A nanobody against pyridoxamine 5'-phosphate oxidase

The starting design is a 117-residue nanobody that rests against a helical stretch and neighboring strands of pyridoxamine 5'-phosphate oxidase from Actinomycetes. Every structure and binding verdict here comes from computation, not experiment. Residues are numbered sequentially along each chain, not by an antibody scheme.

Target: MFTDTDRALLDRPLHGLLTIPPGPQRLPAPRPVWFERTADDEIQLFSMADALKVRRLEAEPLASFVVITPGGEPEGWVSIEADVTLPEDGATDLALRLAERYWEDLTPERRDRIEDYSVEENLRRIVLHPRRVTRGPA

Starting design: QLQLVESGGGLVQAGGSMRLSCAASGSVSNAFMGWHRQAPGKQRELVAAILGSVTRYDDSVKGRFTISRDNTKNTVYLQMNSLKVEDTAVYYCARIVVSEDYGAAYWGQGTQVTVSS

Co-folded model of the target and the binder:
Amino acid sequence: MFTDTDRALLDRPLHGLLTIPPGPQRLPAPRPVWFERTADDEIQLFSMADALKVRRLEAEPLASFVVITPGGEPEGWVSIEADVTLPEDGATDLALRLAERYWEDLTPERRDRIEDYSVEENLRRIVLHPRRVTRGPA
Amino acid sequence: QLQLVESGGGLVQAGGSMRLSCAASGSVSNAFMGWHRQAPGKQRELVAAILGSVTRYDDSVKGRFTISRDNTKNTVYLQMNSLKVEDTAVYYCARIVVSEDYGAAYWGQGTQVTVSS
């Protein structure tokens, strides 16, 4: 269950660190993602529908998720253990909302990192349903 | 590689209308496209975006601006009606590419829109 302090942190356009179950003989590897908190205290994000993370979550629908205050601010973090669902709808609208929320990531400096602009977005929505929430500093 | 060329900007009186065009060198079908603007002394902000059949608008332009595309011309449009002085900005077309982690954008060079009272 999120506190008001947790919601305040999660509602900022910070990157979330998503960790999914690894493949065989792999370690869990956190990756930064765009996300939002819903009114029902779910965490949602999107990915390409054919991404490895989507296939792994279809097989083992569990994740952990961490948000931490940026450097230069007082320490704060929220850590979430969650069950995952993968709805077939809503990814397009979510992607549009998150592009607005994270507009600062869309800088001209990122332009040269994209080698292939012919890729069409085929997106999948990923929903985290928290079952355990911890936070700090304690 | 990708080229985005904005056109259609200029001077317009408040209450007027203007249509911006963004000609792309490649397909805009199912592309994540957007219009952003940067007013003098302000940060760049998202104005409108389109992906598939879904559109989204900043609250300040809802009901006044419309994003659309013509896939046969590889062009994205921003129809701006009921223009206000505060709409004065450089308007940028963007192609947004999402990855498994987060997105990035390719920007055009921008077109100036000036709304006079």

Binder F32 in CDR1 and L51, V54 and R56 in CDR2 gather around target L96, and R56 forms a salt bridge with target E100. In CDR3, R95 pairs with target E121, while V98 lies against target F46. The best design so far, called the incumbent, is the parent of each variant and its standard of comparison.

The first variant combines Y57D in CDR2 with D101G in CDR3. Y57 has no lasting target contact, and D101 only grazes target R31 through W34 and K53. Swapped into the starting design, the pair is predicted to boost binding greatly, and both are kept. D57 still has no partner, but G101 makes a backbone-to-backbone hydrogen bond with target W34. Glycine may let the main chains approach, although its effect is not isolated.

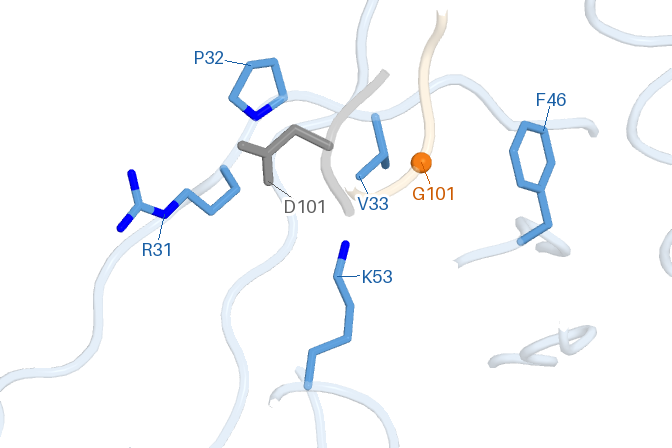
D101G, with the old side chain gray, the new residue orange, and target R31, P32, V33, F46 and K53 blue. Dashes in these pictures mark polar contacts in a single prediction; a bond that most other predictions lack is treated as absent in the text.

S27D and F32N both alter CDR1. S27 lacks a steady partner, whereas F32 covers target A95, L96 and A99. The substitutions render the binder far less potent in the prediction, and no reliable pose emerges. A small polar amide is probably a poor replacement for a ring on this nonpolar patch, though D27 may contribute.

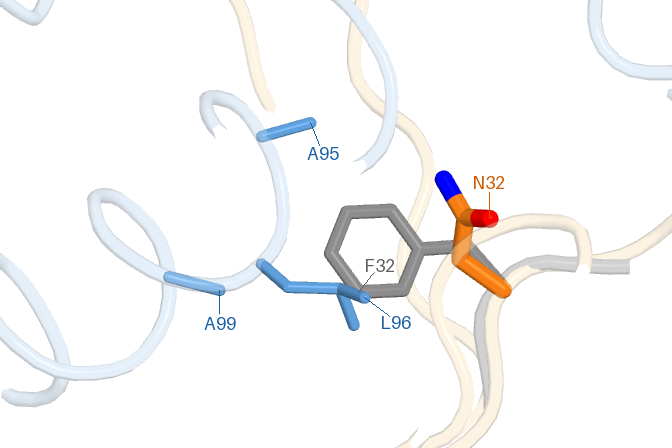
F32N, with the variant overlaid on the earlier pose, beside target A95, L96 and A99.

A31M, R56K and Y102F span all three loops. A31 brushes target V119, R56 touches target L96, R97 and E100, and Y102 rests on target P32 and W34. The combination hurts predicted binding badly. K56 keeps only L96, F102 keeps only W34, and M31 skims target E120. The lost salt bridge is one plausible cause among several.

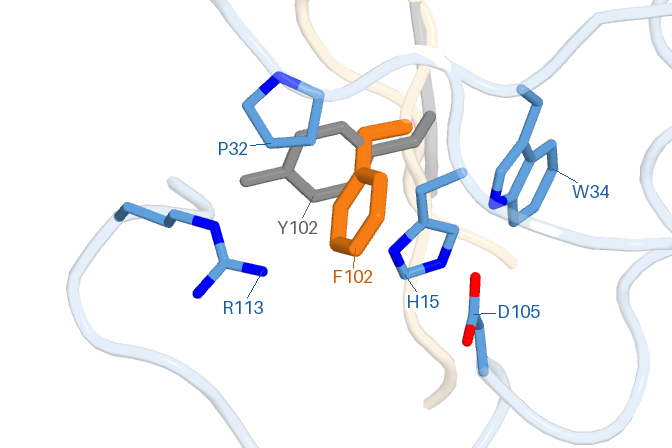
Y102F among target H15, P32, W34, D105 and R113.

G103A adds a methyl group in CDR3, where glycine lightly touches target W34, D105 and L106. It is expected to disfavor complex formation strongly. A103 does pack against W34, so a new contact need not be a gain. The loop may require the close approach or backbone angles that glycine allows.

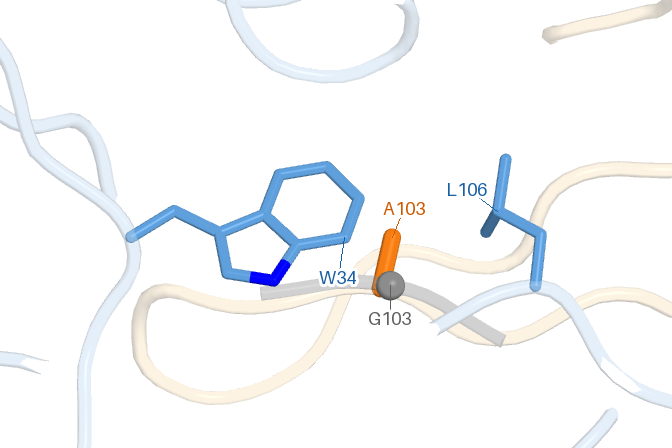
G103A beside target W34 and L106.

The next variant carries V54S, V97Y and A104I. V54 lies on target T92 and L96, V97 meets target I114, and A104 grazes target L106. Modelling says it should bind more tightly than the incumbent, which it replaces. S54 hydrogen-bonds to target D93, Y97 spans target I114 and Y117, and I104 also reaches I114. Binder V98 and S99 gain target L123 and M48, respectively. Fuller CDR3 packing, the new hydrogen bond or both may be responsible.

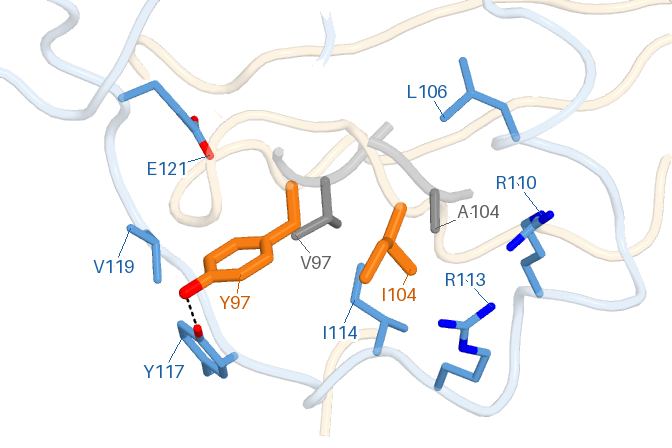
V97Y and A104I with target L106, R110, R113, I114, Y117, V119 and E121.

S54E and Y106N replace the serine bonded to target D93 and a CDR3 tyrosine resting on target I114. Placed in the incumbent, they leave predicted binding about the same and are not kept. E54 touches target T92 but sits near the like charge of D93, and N106 has no steady contact. Neither original interaction seems essential, unless opposing effects cancel.

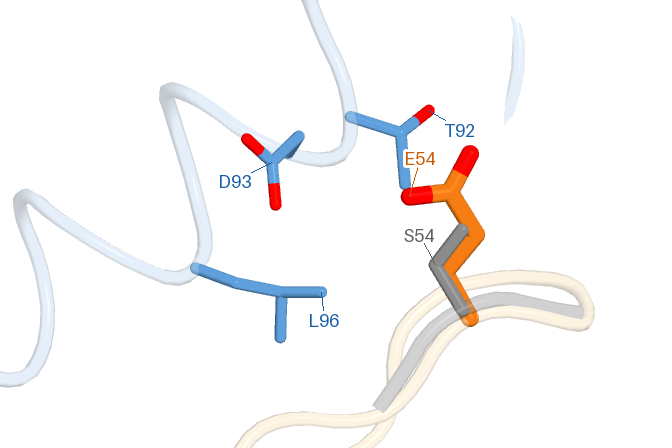
S54E beside target T92, D93 and L96.

L51G and V98R change two hydrophobic residues, L51 on target T92 and L96, and V98 on target F46, E121 and L123. They make the modelled binder much less potent. It adopts a different pose, with R98 bonded to the backbone of target R113. Removing one nonpolar anchor and charging another probably undermines the original fit.

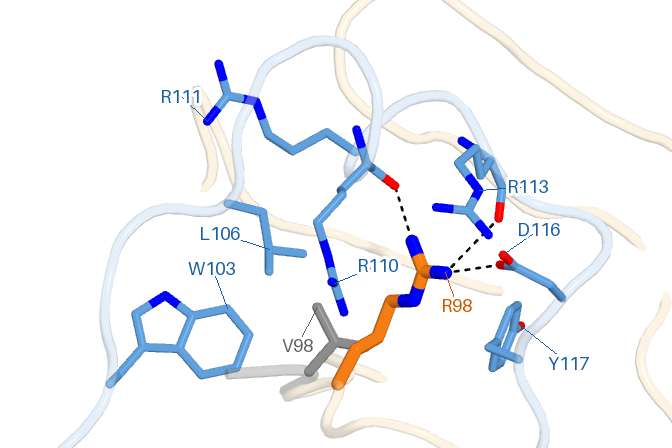
V98R, with the old binder overlaid on the new pose, near target W103, L106, R110, R111, R113, D116 and Y117.

G103A is now made in the incumbent carrying Y97 and I104, where G103 still skims target W34, D105 and L106. The change severely hurts computed binding. A103 again meets W34, while binder Y102 loses target P32 and binder S99 loses target M48. Agreement across two backgrounds suggests a need for glycine itself.

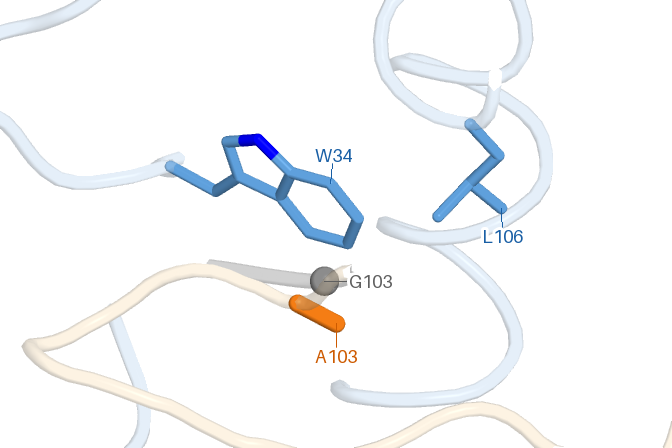
G103A in this background, with target W34 and L106.

R56S shortens the side chain that lies along target L96 and R97 and pairs with target E100. It is predicted to disfavor the complex heavily. S56 scarcely reaches L96, and binder R95 also loses its bonds to target V119 and E121. Arginine appears to supply both reach and charge, which may steady the wider interface.

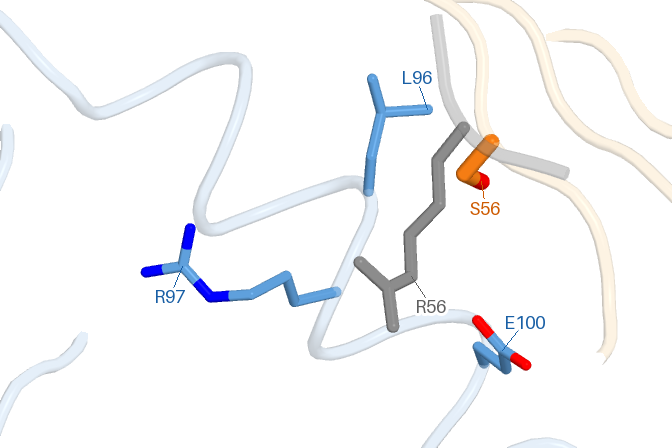
R56S facing target L96, R97 and E100.

R95A replaces the CDR3 arginine that bonds to the backbone of target V119 and pairs with target E121. By calculation, this variant should bind far less tightly than the incumbent. A95 has no lasting contact, and the pose shifts. A new salt bridge from binder E100 to target K53 does not compensate, suggesting that R95 helps position the loop.

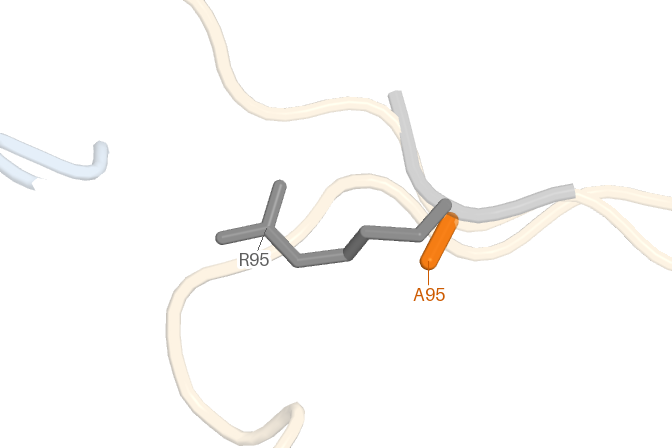
R95A, with the old binder overlaid on the new pose and no target residue near enough to draw.

L51V, S54V and R56K all fall in CDR2, where L51 touches target T92 and L96, S54 bonds to target D93, and R56 pairs with target E100. Introduced together, they impair predicted binding. Both valines contact T92 and L96, and K56 retains the salt bridge, so the contacts do not readily explain the decline. The D93 bond goes, but its loss was tolerated in the S54E variant.

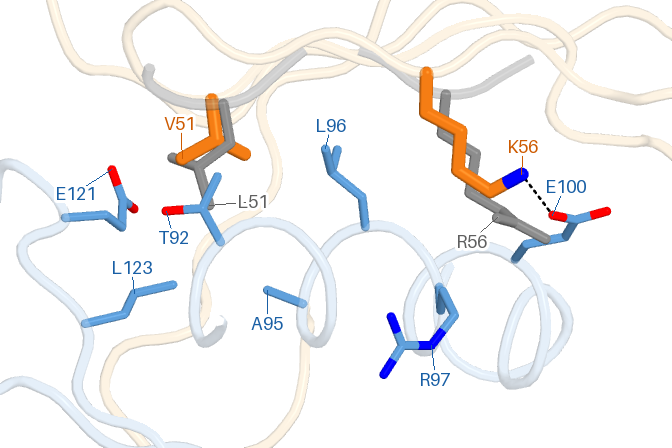
R56K and L51V with target T92, A95, L96, R97, E100, E121 and L123.

G26H and S99F enlarge a CDR1 glycine with no steady partner and a CDR3 serine lying against target M48. They render the binder less potent in the model. H26 finds no partner either, F99 meets target R110, and the shifted pose costs binder R95 its bond to target V119. The ring may be too bulky for the serine's site.

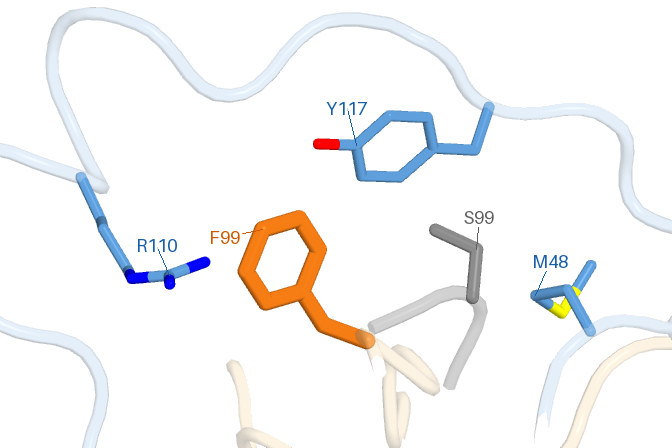
S99F with target M48, R110 and Y117.

G26I puts a branched nonpolar side chain at that same unengaged glycine. The change helps predicted binding, and this variant becomes the incumbent. I26 only brushes target D116, Y117 and S118. Such light contact does not fully explain the gain; an effect on the shape of CDR1 is possible.

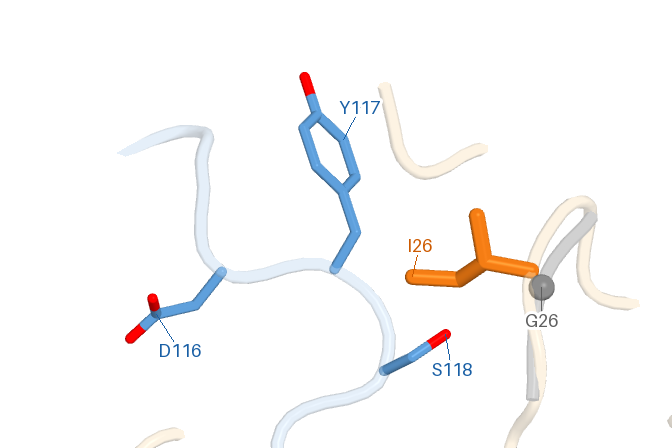
G26I near target D116, Y117 and S118.

I96V, V98M and A105W alter CDR3, where I96 and A105 touch target L106 and V98 touches target F46 and L123. Together they are expected to disfavor complex formation greatly. W105 reaches target A99, W103 and L106, but V96 loses L106, M98 loses L123, and binder R95 loses both polar bonds as the pose shifts. Added bulk may displace the loop.

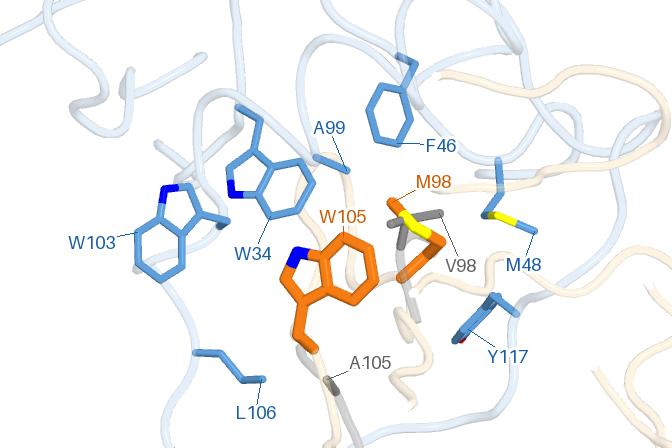
V98M and A105W among target W34, F46, M48, A99, W103, L106 and Y117.

F32I and V98L exchange one hydrophobic shape for another. F32 covers target A95, L96 and A99 and makes a backbone hydrogen bond to target E121, while V98 sits on target F46 and L123. The variant is predicted to bind much less tightly than the incumbent. L98 keeps both partners, but I32 loses A99 and the hydrogen bond, the pose moves, and binder R95 again loses its bonds. Shape seems to matter at one or both sites.

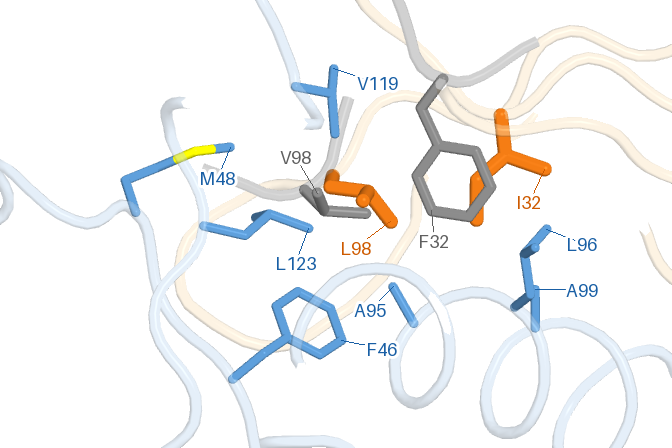
V98L and F32I with target F46, M48, A95, L96, A99, V119 and L123.

S27R and I104L change a serine grazing target S118 and an isoleucine now resting on target R113. Swapped into the incumbent, they sharply impair modelled binding. R27 only skims target Y117 and S118, L104 moves to target R110, and binder S99 loses target M48. These modest differences leave the size of the loss unexplained.

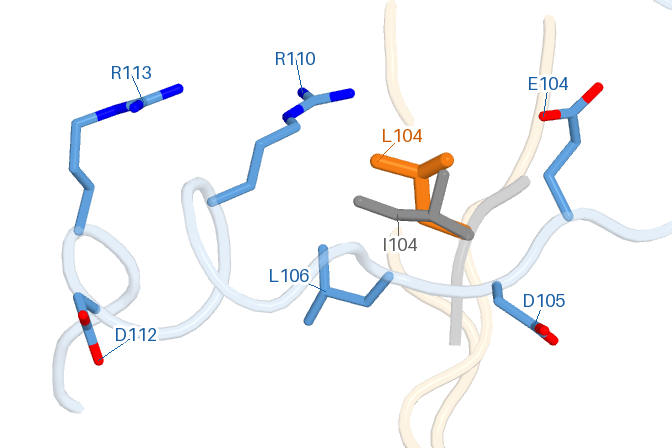
I104L with target E104, D105, L106, R110, D112 and R113.

I26G, G101A and G103A are combined next. I26 brushes target D116 through S118, G101 bonds to target W34, and G103 lightly touches target W34, D105 and L106. The set renders the binder far less potent by prediction. A101 makes backbone hydrogen bonds to target H15 and W34, and A103 contacts W34 and L106, but binder Q43, R44 and I96 lose their packing. Given its earlier results, G103A could suffice, so G101A cannot be judged separately.

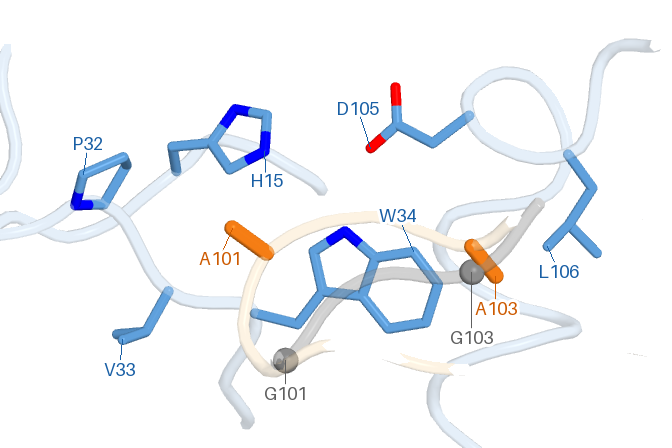
G101A and G103A, with the old binder overlaid on the new pose, beside target H15, P32, V33, W34, D105 and L106.

The best design overall is the G26I variant, which also carries V54S, Y57D, V97Y, D101G and A104I. Its interface is modelled with confidence, and its predicted binding is far better than that of the starting design.

Final design: QLQLVESGGGLVQAGGSMRLSCAASISVSNAFMGWHRQAPGKQRELVAAILGSSTRDDDSVKGRFTISRDNTKNTVYLQMNSLKVEDTAVYYCARIYVSEGYGIAYWGQGTQVTVSS

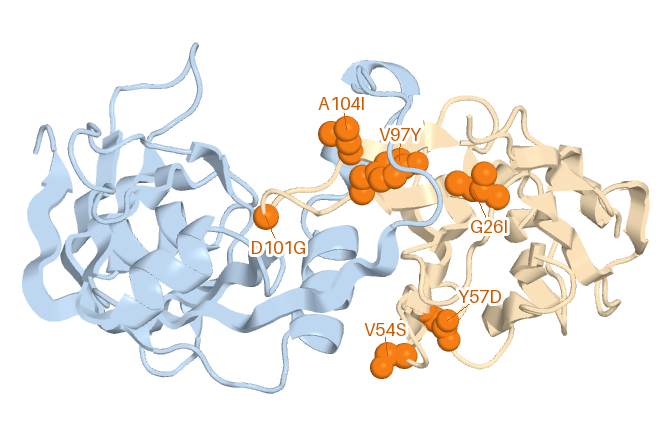
The whole final complex, with the target pale blue, the binder pale orange, and side chains that differ from the start as orange spheres.

Against this target, the predictions favor well-fitted nonpolar groups flanked by two arginines. Binder F32 and L51 cover the helix around target L96, and a compact V98 meets target F46 and L123, although these three were changed only in combinations. Single substitutions give firmer support to binder R56 and R95, which reach target E100 and E121, to glycine at binder position 103, and to isoleucine over glycine at 26. Binder G101, Y97 and I104 belong to favorable combinations, while positions 54 and 106 appear more tolerant. The predictions argue against shortening either arginine, putting polar groups in the nonpolar anchors, adding even a methyl at 103, or gaining CDR3 contacts at the expense of the bonds made by R95.